Mutating a minibinder against a Corynebacterium DUF3263 protein

The target is a DUF3263 domain-containing protein from Corynebacterium.

Target sequence: MSQLSEHDKAILELEKKRFVQSGRKEEAIRSLGTTPVRYYQRLNELIDLPLAAEREPLLIARLRRLRERRS

Starting binder: PTIPELLEIIAGEVKAVLPLGRALGPKYRKRVERFLRVVAENLAKAAQIEDQEEKKLHVEDIVDYPELVKRQLERALAAQ

The two are predicted to dock like this:
């Protein structure tokens, strides 16, 4: 049995926000008690987790499209 | 694109998913039903938004989901 941690849920909630300034997103990431490197490493894992897609189908669809457009 | 244009894209993608679900058979029925429910619920949310810029952002958030599901079902069908 697997569940998303509270940290995982906070990552997904932060990703739903739109940040005009990139420094504002980095501050929000650090306020979660993590670093940008660790944050994006976990986010990339979450994009492929079925539980994350079940919880946030629209967000995951957008993130997969953006990742896919990198060749 | 405008909100009506985005809604037409979403509608077209939904129409493309349905025959893929039929071709894949009953084991994909729940996947297709969930897909339809997610799209319908979020379109209903967008319809309740009065601010047109906020509404457009919400509709834009929907548009990638039908495309993803369509491609997943296309891959599943090709693998049979």
């Amino acid at each position: 049995m697997s569940q998303l941690s509270e940290h995982d849920k906070a990552i997904l909630e932060l990703e739903k926000k739109r940040f005009v300034q990139s420094g504002r997103k980095e501050e929000a990431i650090r306020s979660l008690g993590t670093t940008p490197v660790r944050y994006y490493q976990r986010l990339n894992e979450l994009i492929d987790l079925p539980l994350a897609a079940e919880r946030e189908p629209l967000l995951i669809a957008r993130l997969r499209r953006l990742r896919e457009r990198r060749s | 694109p405008t909100i009506p244009e985005l809604l037409e894209i979403i509608a077209g993608e939904v129409k493309a998913v349905l025959p893929l679900g039929r071709a894949l058979g009953p084991k994909y029925r729940k996947r297709v039903e969930r897909f339809l429910r997610v799209v319908a619920e979020n379109l209903a949310k967008a319809a309740q938004i009065e601010d047109q810029e906020e509404k457009k952002l919400h509709v834009e958030d929907i548009v990638d989901y039908p495309e993803l599901v369509k491609r997943q079902l296309e891959r599943a069908l090709a693998a049979q």

Every structure and binding change here is a computer prediction, and none comes from the lab.

1. We begin with two binder mutations, V to A at position 38 and L to M at position 57. V38, on the second helix, touches target P57, and L57, on the third, touches target R18. With these adopted, the binder is predicted to hold the target far more loosely. No reliable pose emerges. Alanine may be too small to reach the proline, though either mutation could be responsible.

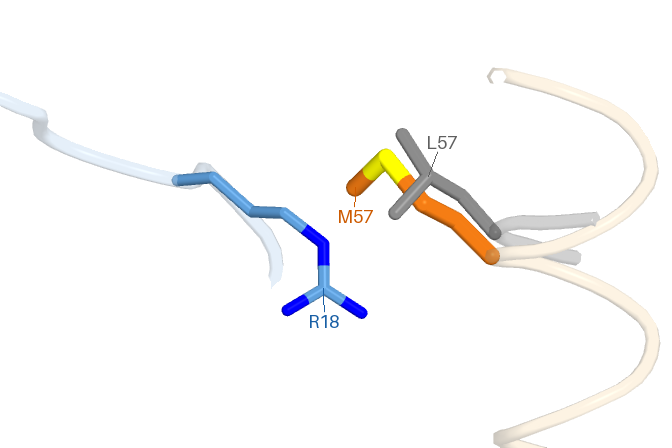
L to M at position 57 beside target R18, overlaid on the earlier pose, with the old side chain gray, the new one orange and the target blue. Here and below, any dashes link polar atoms that lie close in one sampled model; the text goes by what most predictions agree on, which may be fewer bonds.

2. Next come R to F at position 34 and D to E at position 64. R34 touches target E54 and hydrogen-bonds to its backbone; D64 lies against target A61 and R62 and salt-bridges target R65. The pair is predicted to harm binding, and the pose is uncertain. Glutamate keeps the charge, but its extra length may fit poorly.

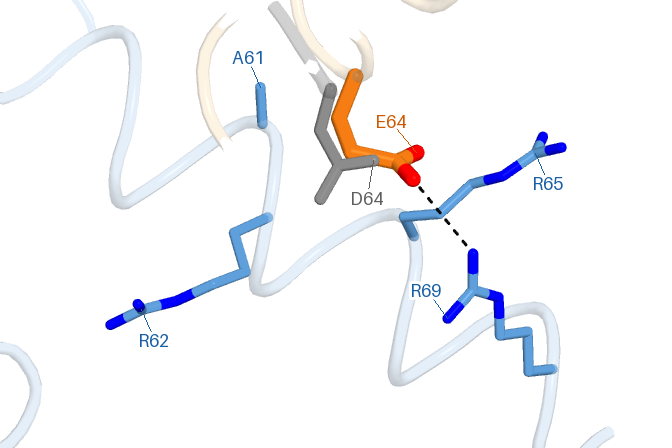
D to E at position 64, with target A61, R62, R65 and R69.

3. This design takes L to Y at position 57, Y to L at position 65 and R to E at position 75. L57 meets target R18, Y65 covers target P57, L58 and A61, and R75 has no lasting contact. Relative to the parent sequence, binding is likely much weaker. There is no dependable pose, but leucine may cover that nonpolar patch less well than a ring.

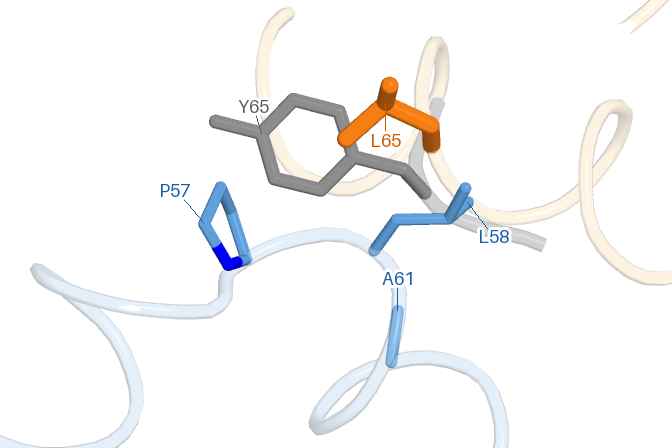
Y to L at position 65, with target P57, L58 and A61.

4. Now we try D to E at position 61, D to N at position 64 and Y to H at position 65. D61 salt-bridges target R18 and R62, D64 pairs with target R65, and Y65 sits on the nonpolar patch. The modelled binder becomes much weaker and finds no clear placement. Disturbing both acids and making the ring more polar could each contribute.

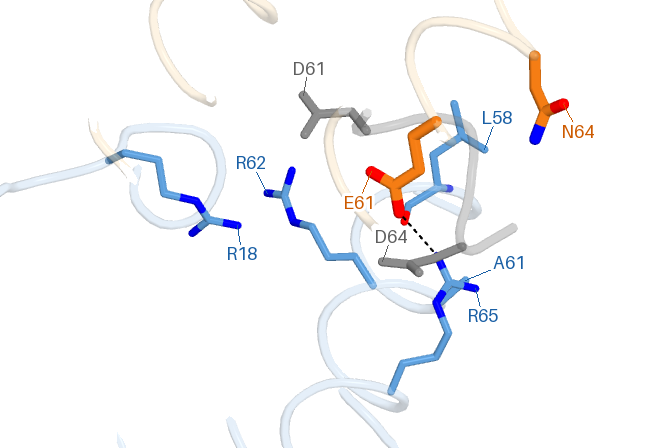
D to E at position 61 and D to N at position 64, with target R18, L58, A61, R62 and R65.

5. Here the mutations are Y to F at position 65, on the same patch, and E to R at position 67, which has no steady target partner. They are predicted to help binding, and both enter the parent sequence. F65 still covers target P57, L58 and A61, while R67 makes no lasting contact. Losing the hydroxyl may suit a nonpolar surface, but we cannot separate the two effects.

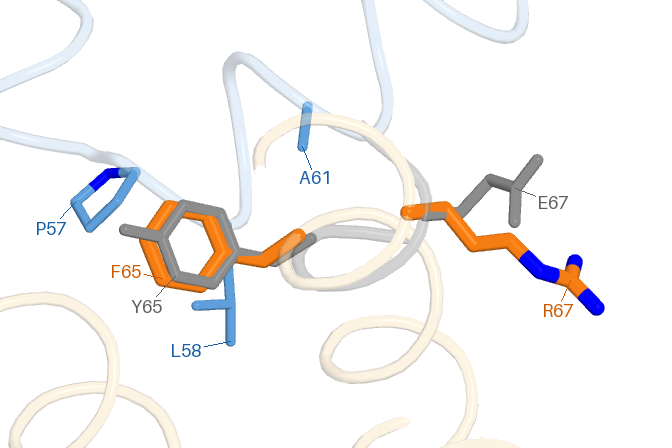
Y to F at position 65 and E to R at position 67, with target P57, L58 and A61.

6. We change R to K at position 34 and D to Y at position 61. R34 bonds to the backbone of target E54, and D61 pairs with target R18 and R62. Against the new parent sequence, this is likely very damaging. The pose is unresolved; plausibly, a bulky neutral ring cannot replace an acid between arginines.

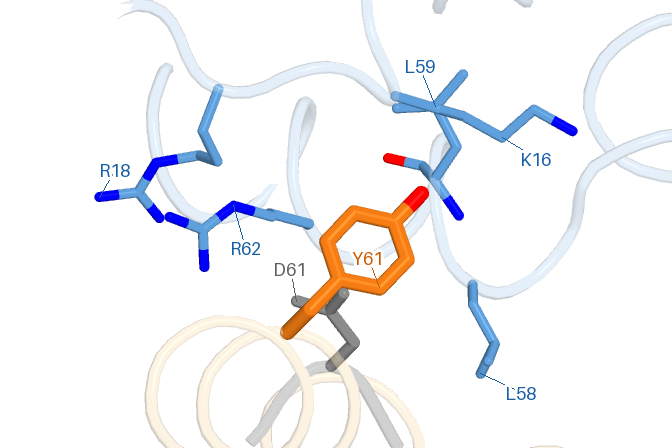
D to Y at position 61, with target K16, R18, L58, L59 and R62.

7. Consider V to W at position 38 and L to E at position 57, where the old residues touch target P57 and R18 respectively. Once these are in, we expect far looser binding. No trustworthy pose appears. Glutamate could pair with the arginine in principle, but tryptophan may be too large for valine's space.

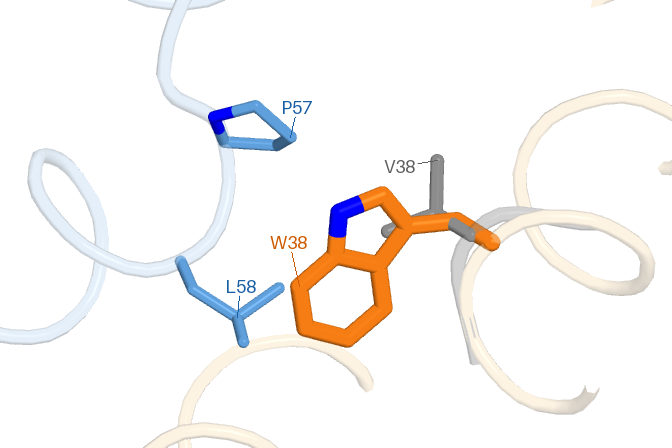
V to W at position 38, overlaid on the earlier pose, with target P57 and L58.

8. This design combines L to Y at position 57, beside target R18, with F to W at position 65, over target P57, L58 and A61. The prediction is a large loss of binding, with no settled pose. Either larger ring might crowd the interface, and Y57 also appears in design 3.

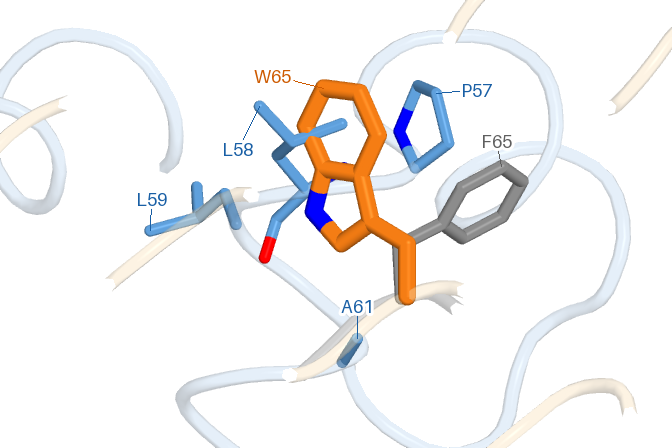
F to W at position 65, overlaid on the earlier pose, with target P57, L58, L59 and A61.

9. Next are F to Y at position 65 and L to I at position 68. F65 covers the nonpolar patch, and L68 rests against target A61 and R64. Compared with the parent sequence, binding is likely far weaker, and the placement is unreliable. Isoleucine branches closer to the backbone than leucine, which may spoil the fit.

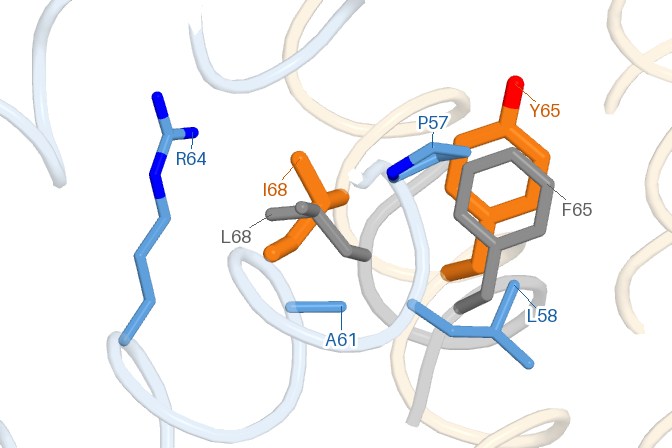
F to Y at position 65 and L to I at position 68, with target P57, L58, A61 and R64.

10. We pair D to N at position 64 with F to Y at position 65, altering the salt bridge to target R65 and the ring on the patch. The binder is predicted to bind about as before, and the parent sequence stays. N64 keeps its packing and hydrogen-bonds to target R65; Y65 touches target P57 and L58 but not A61. The charge at position 64 thus seems dispensable, and isoleucine becomes the likelier cause in design 9.

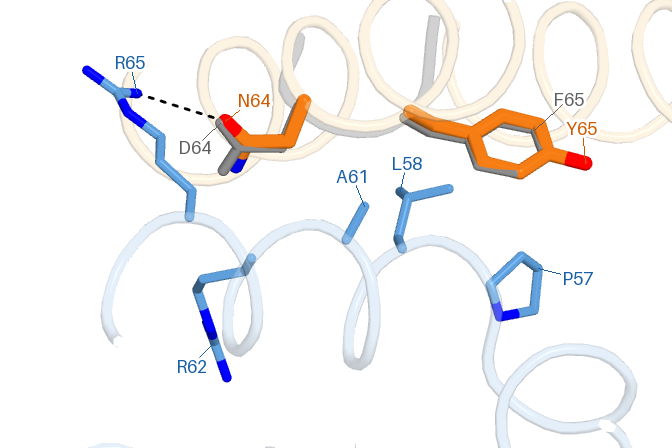
D to N at position 64 and F to Y at position 65, with target P57, L58, A61, R62 and R65.

11. Now take N to L at position 42 and L to S at position 57. N42 touches target L58, and L57 touches target R18. Applied together, they are predicted to hurt binding badly, leaving no credible pose. Serine may be too short to reach the arginine, or the asparagine may supply a fit that leucine lacks.

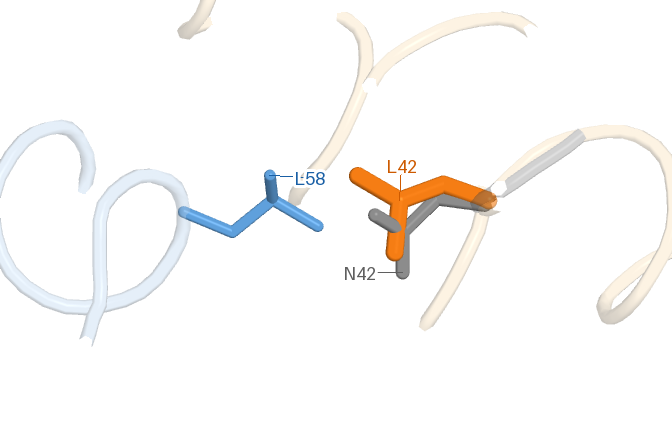
N to L at position 42, overlaid on the earlier pose, with target L58.

12. Here we have V to H at position 38 and F to P at position 65. Both old residues touch target P57, and F65 also reaches target L58 and A61. This design likely binds far less well than the parent sequence. Its pose is uncertain, but proline removes the aromatic ring and probably distorts the third helix.

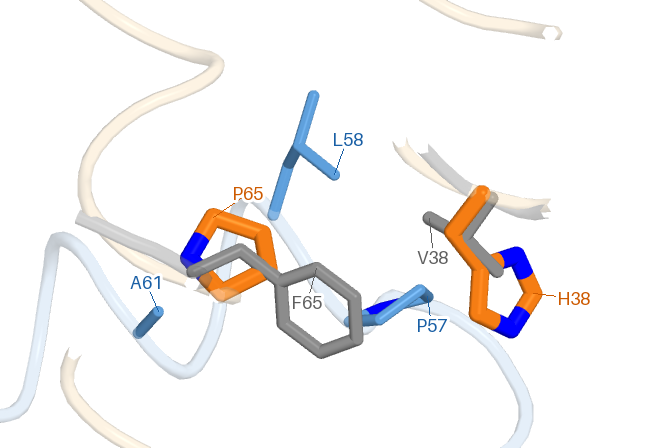
F to P at position 65 and V to H at position 38, overlaid on the earlier pose, with target P57, L58 and A61.

13. We try R to F at position 34 and V to T at position 69. R34 bonds to the backbone of target E54, while V69 has no steady contact. With both adopted, predicted binding tightens, and this becomes the parent sequence. F34 lies against target E54 and P57, and T69 stays off the target. Nonpolar packing may outweigh the lost hydrogen bond, although T69 could contribute. This also casts suspicion on E64 in design 2.

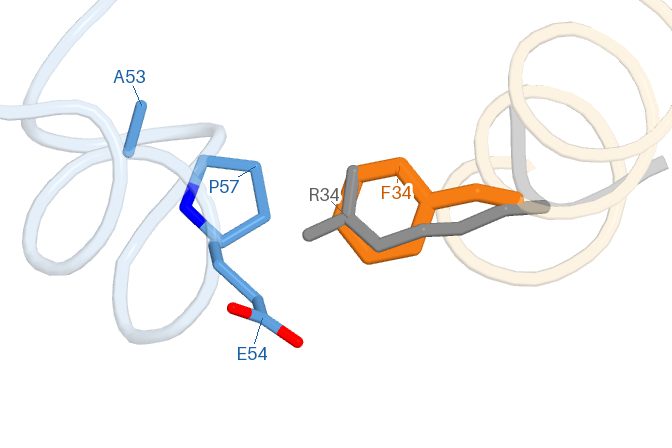
R to F at position 34, with target A53, E54 and P57.

14. This design has E to L at position 13, L to R at position 57 and P to A at position 66. Of the old residues, only L57 steadily touches the target, at R18. The set is predicted to benefit binding, and all three carry forward. R57 lies against target R18 despite their like charges, while binder D61 loses its bridge to that arginine and gains contact with target L58. These contacts do not readily explain the gain; removing proline may steady the third helix.

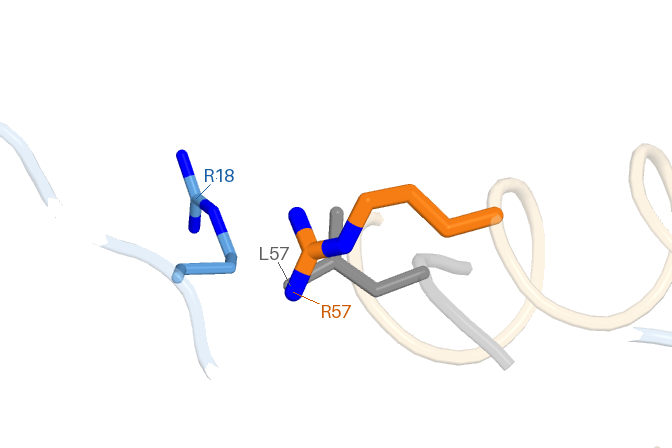
L to R at position 57, with target R18.

15. Next come R to M at position 57 and Q to M at position 72. R57 sits against target R18, and Q72 just grazes target R64. Relative to the parent sequence, the pair likely weakens binding. M57 still touches target R18, and M72 has no lasting contact. Relieving the like charges might be expected to help, so the contacts leave this loss largely unexplained.

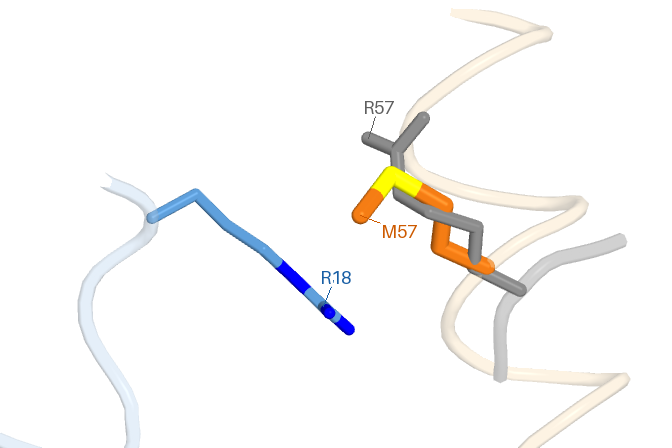
R to M at position 57, with target R18.

16. We change R to E at position 57, beside target R18, and L to E at position 68, against target A61 and R64. The resulting binder is predicted to bind far more loosely. E57 salt-bridges target R18 and E68 salt-bridges target R64, but binder E68 also approaches the target's own E68. That repulsion and the lost leucine packing may outweigh the new bridges.

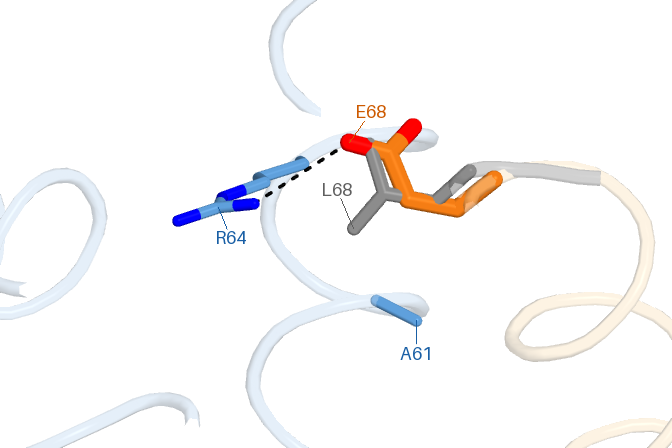
L to E at position 68, with target A61 and R64.

The best design overall is design 14, with a confidently modelled interface and far better predicted binding than the start. It carries L13, F34, R57, F65, A66, R67 and T69.

Final binder: PTIPELLEIIAGLVKAVLPLGRALGPKYRKRVEFFLRVVAENLAKAAQIEDQEEKKRHVEDIVDFARLTKRQLERALAAQ

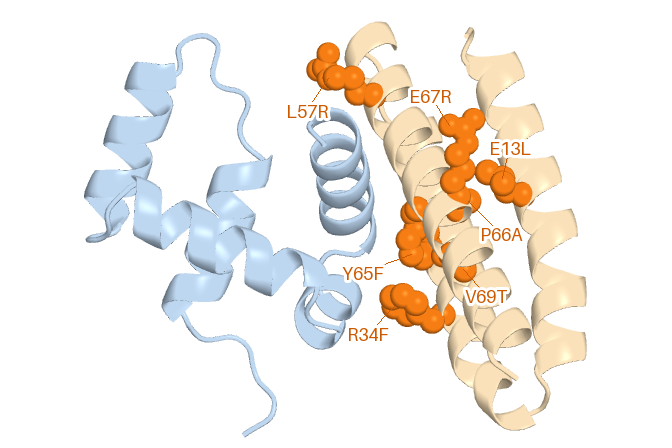
The final complex, with the target pale blue, the binder pale orange and side chains that differ from the start as orange spheres.

So what does this target want? The predictions favor nonpolar cover for target P57 and L58, supplied by binder F34, V38 and F65, with N42 alongside, and a leucine at position 68 against target A61 and R64. Around that patch they favor polar partners: binder D61 for target R62, a short aspartate or perhaps asparagine at position 64 for target R65, and binder R71, never varied here, for target E68. Arginine at position 57 and alanine at position 66 belong to the best design, though their separate effects are unknown.

Because the mutations come in groups, the cautions are inferences. The predictions lean against resizing binder V38, replacing N42, D61 or L68, lengthening D64, or using anything tried at position 65 other than phenylalanine or tyrosine. They also discourage trading nonpolar packing for a salt bridge.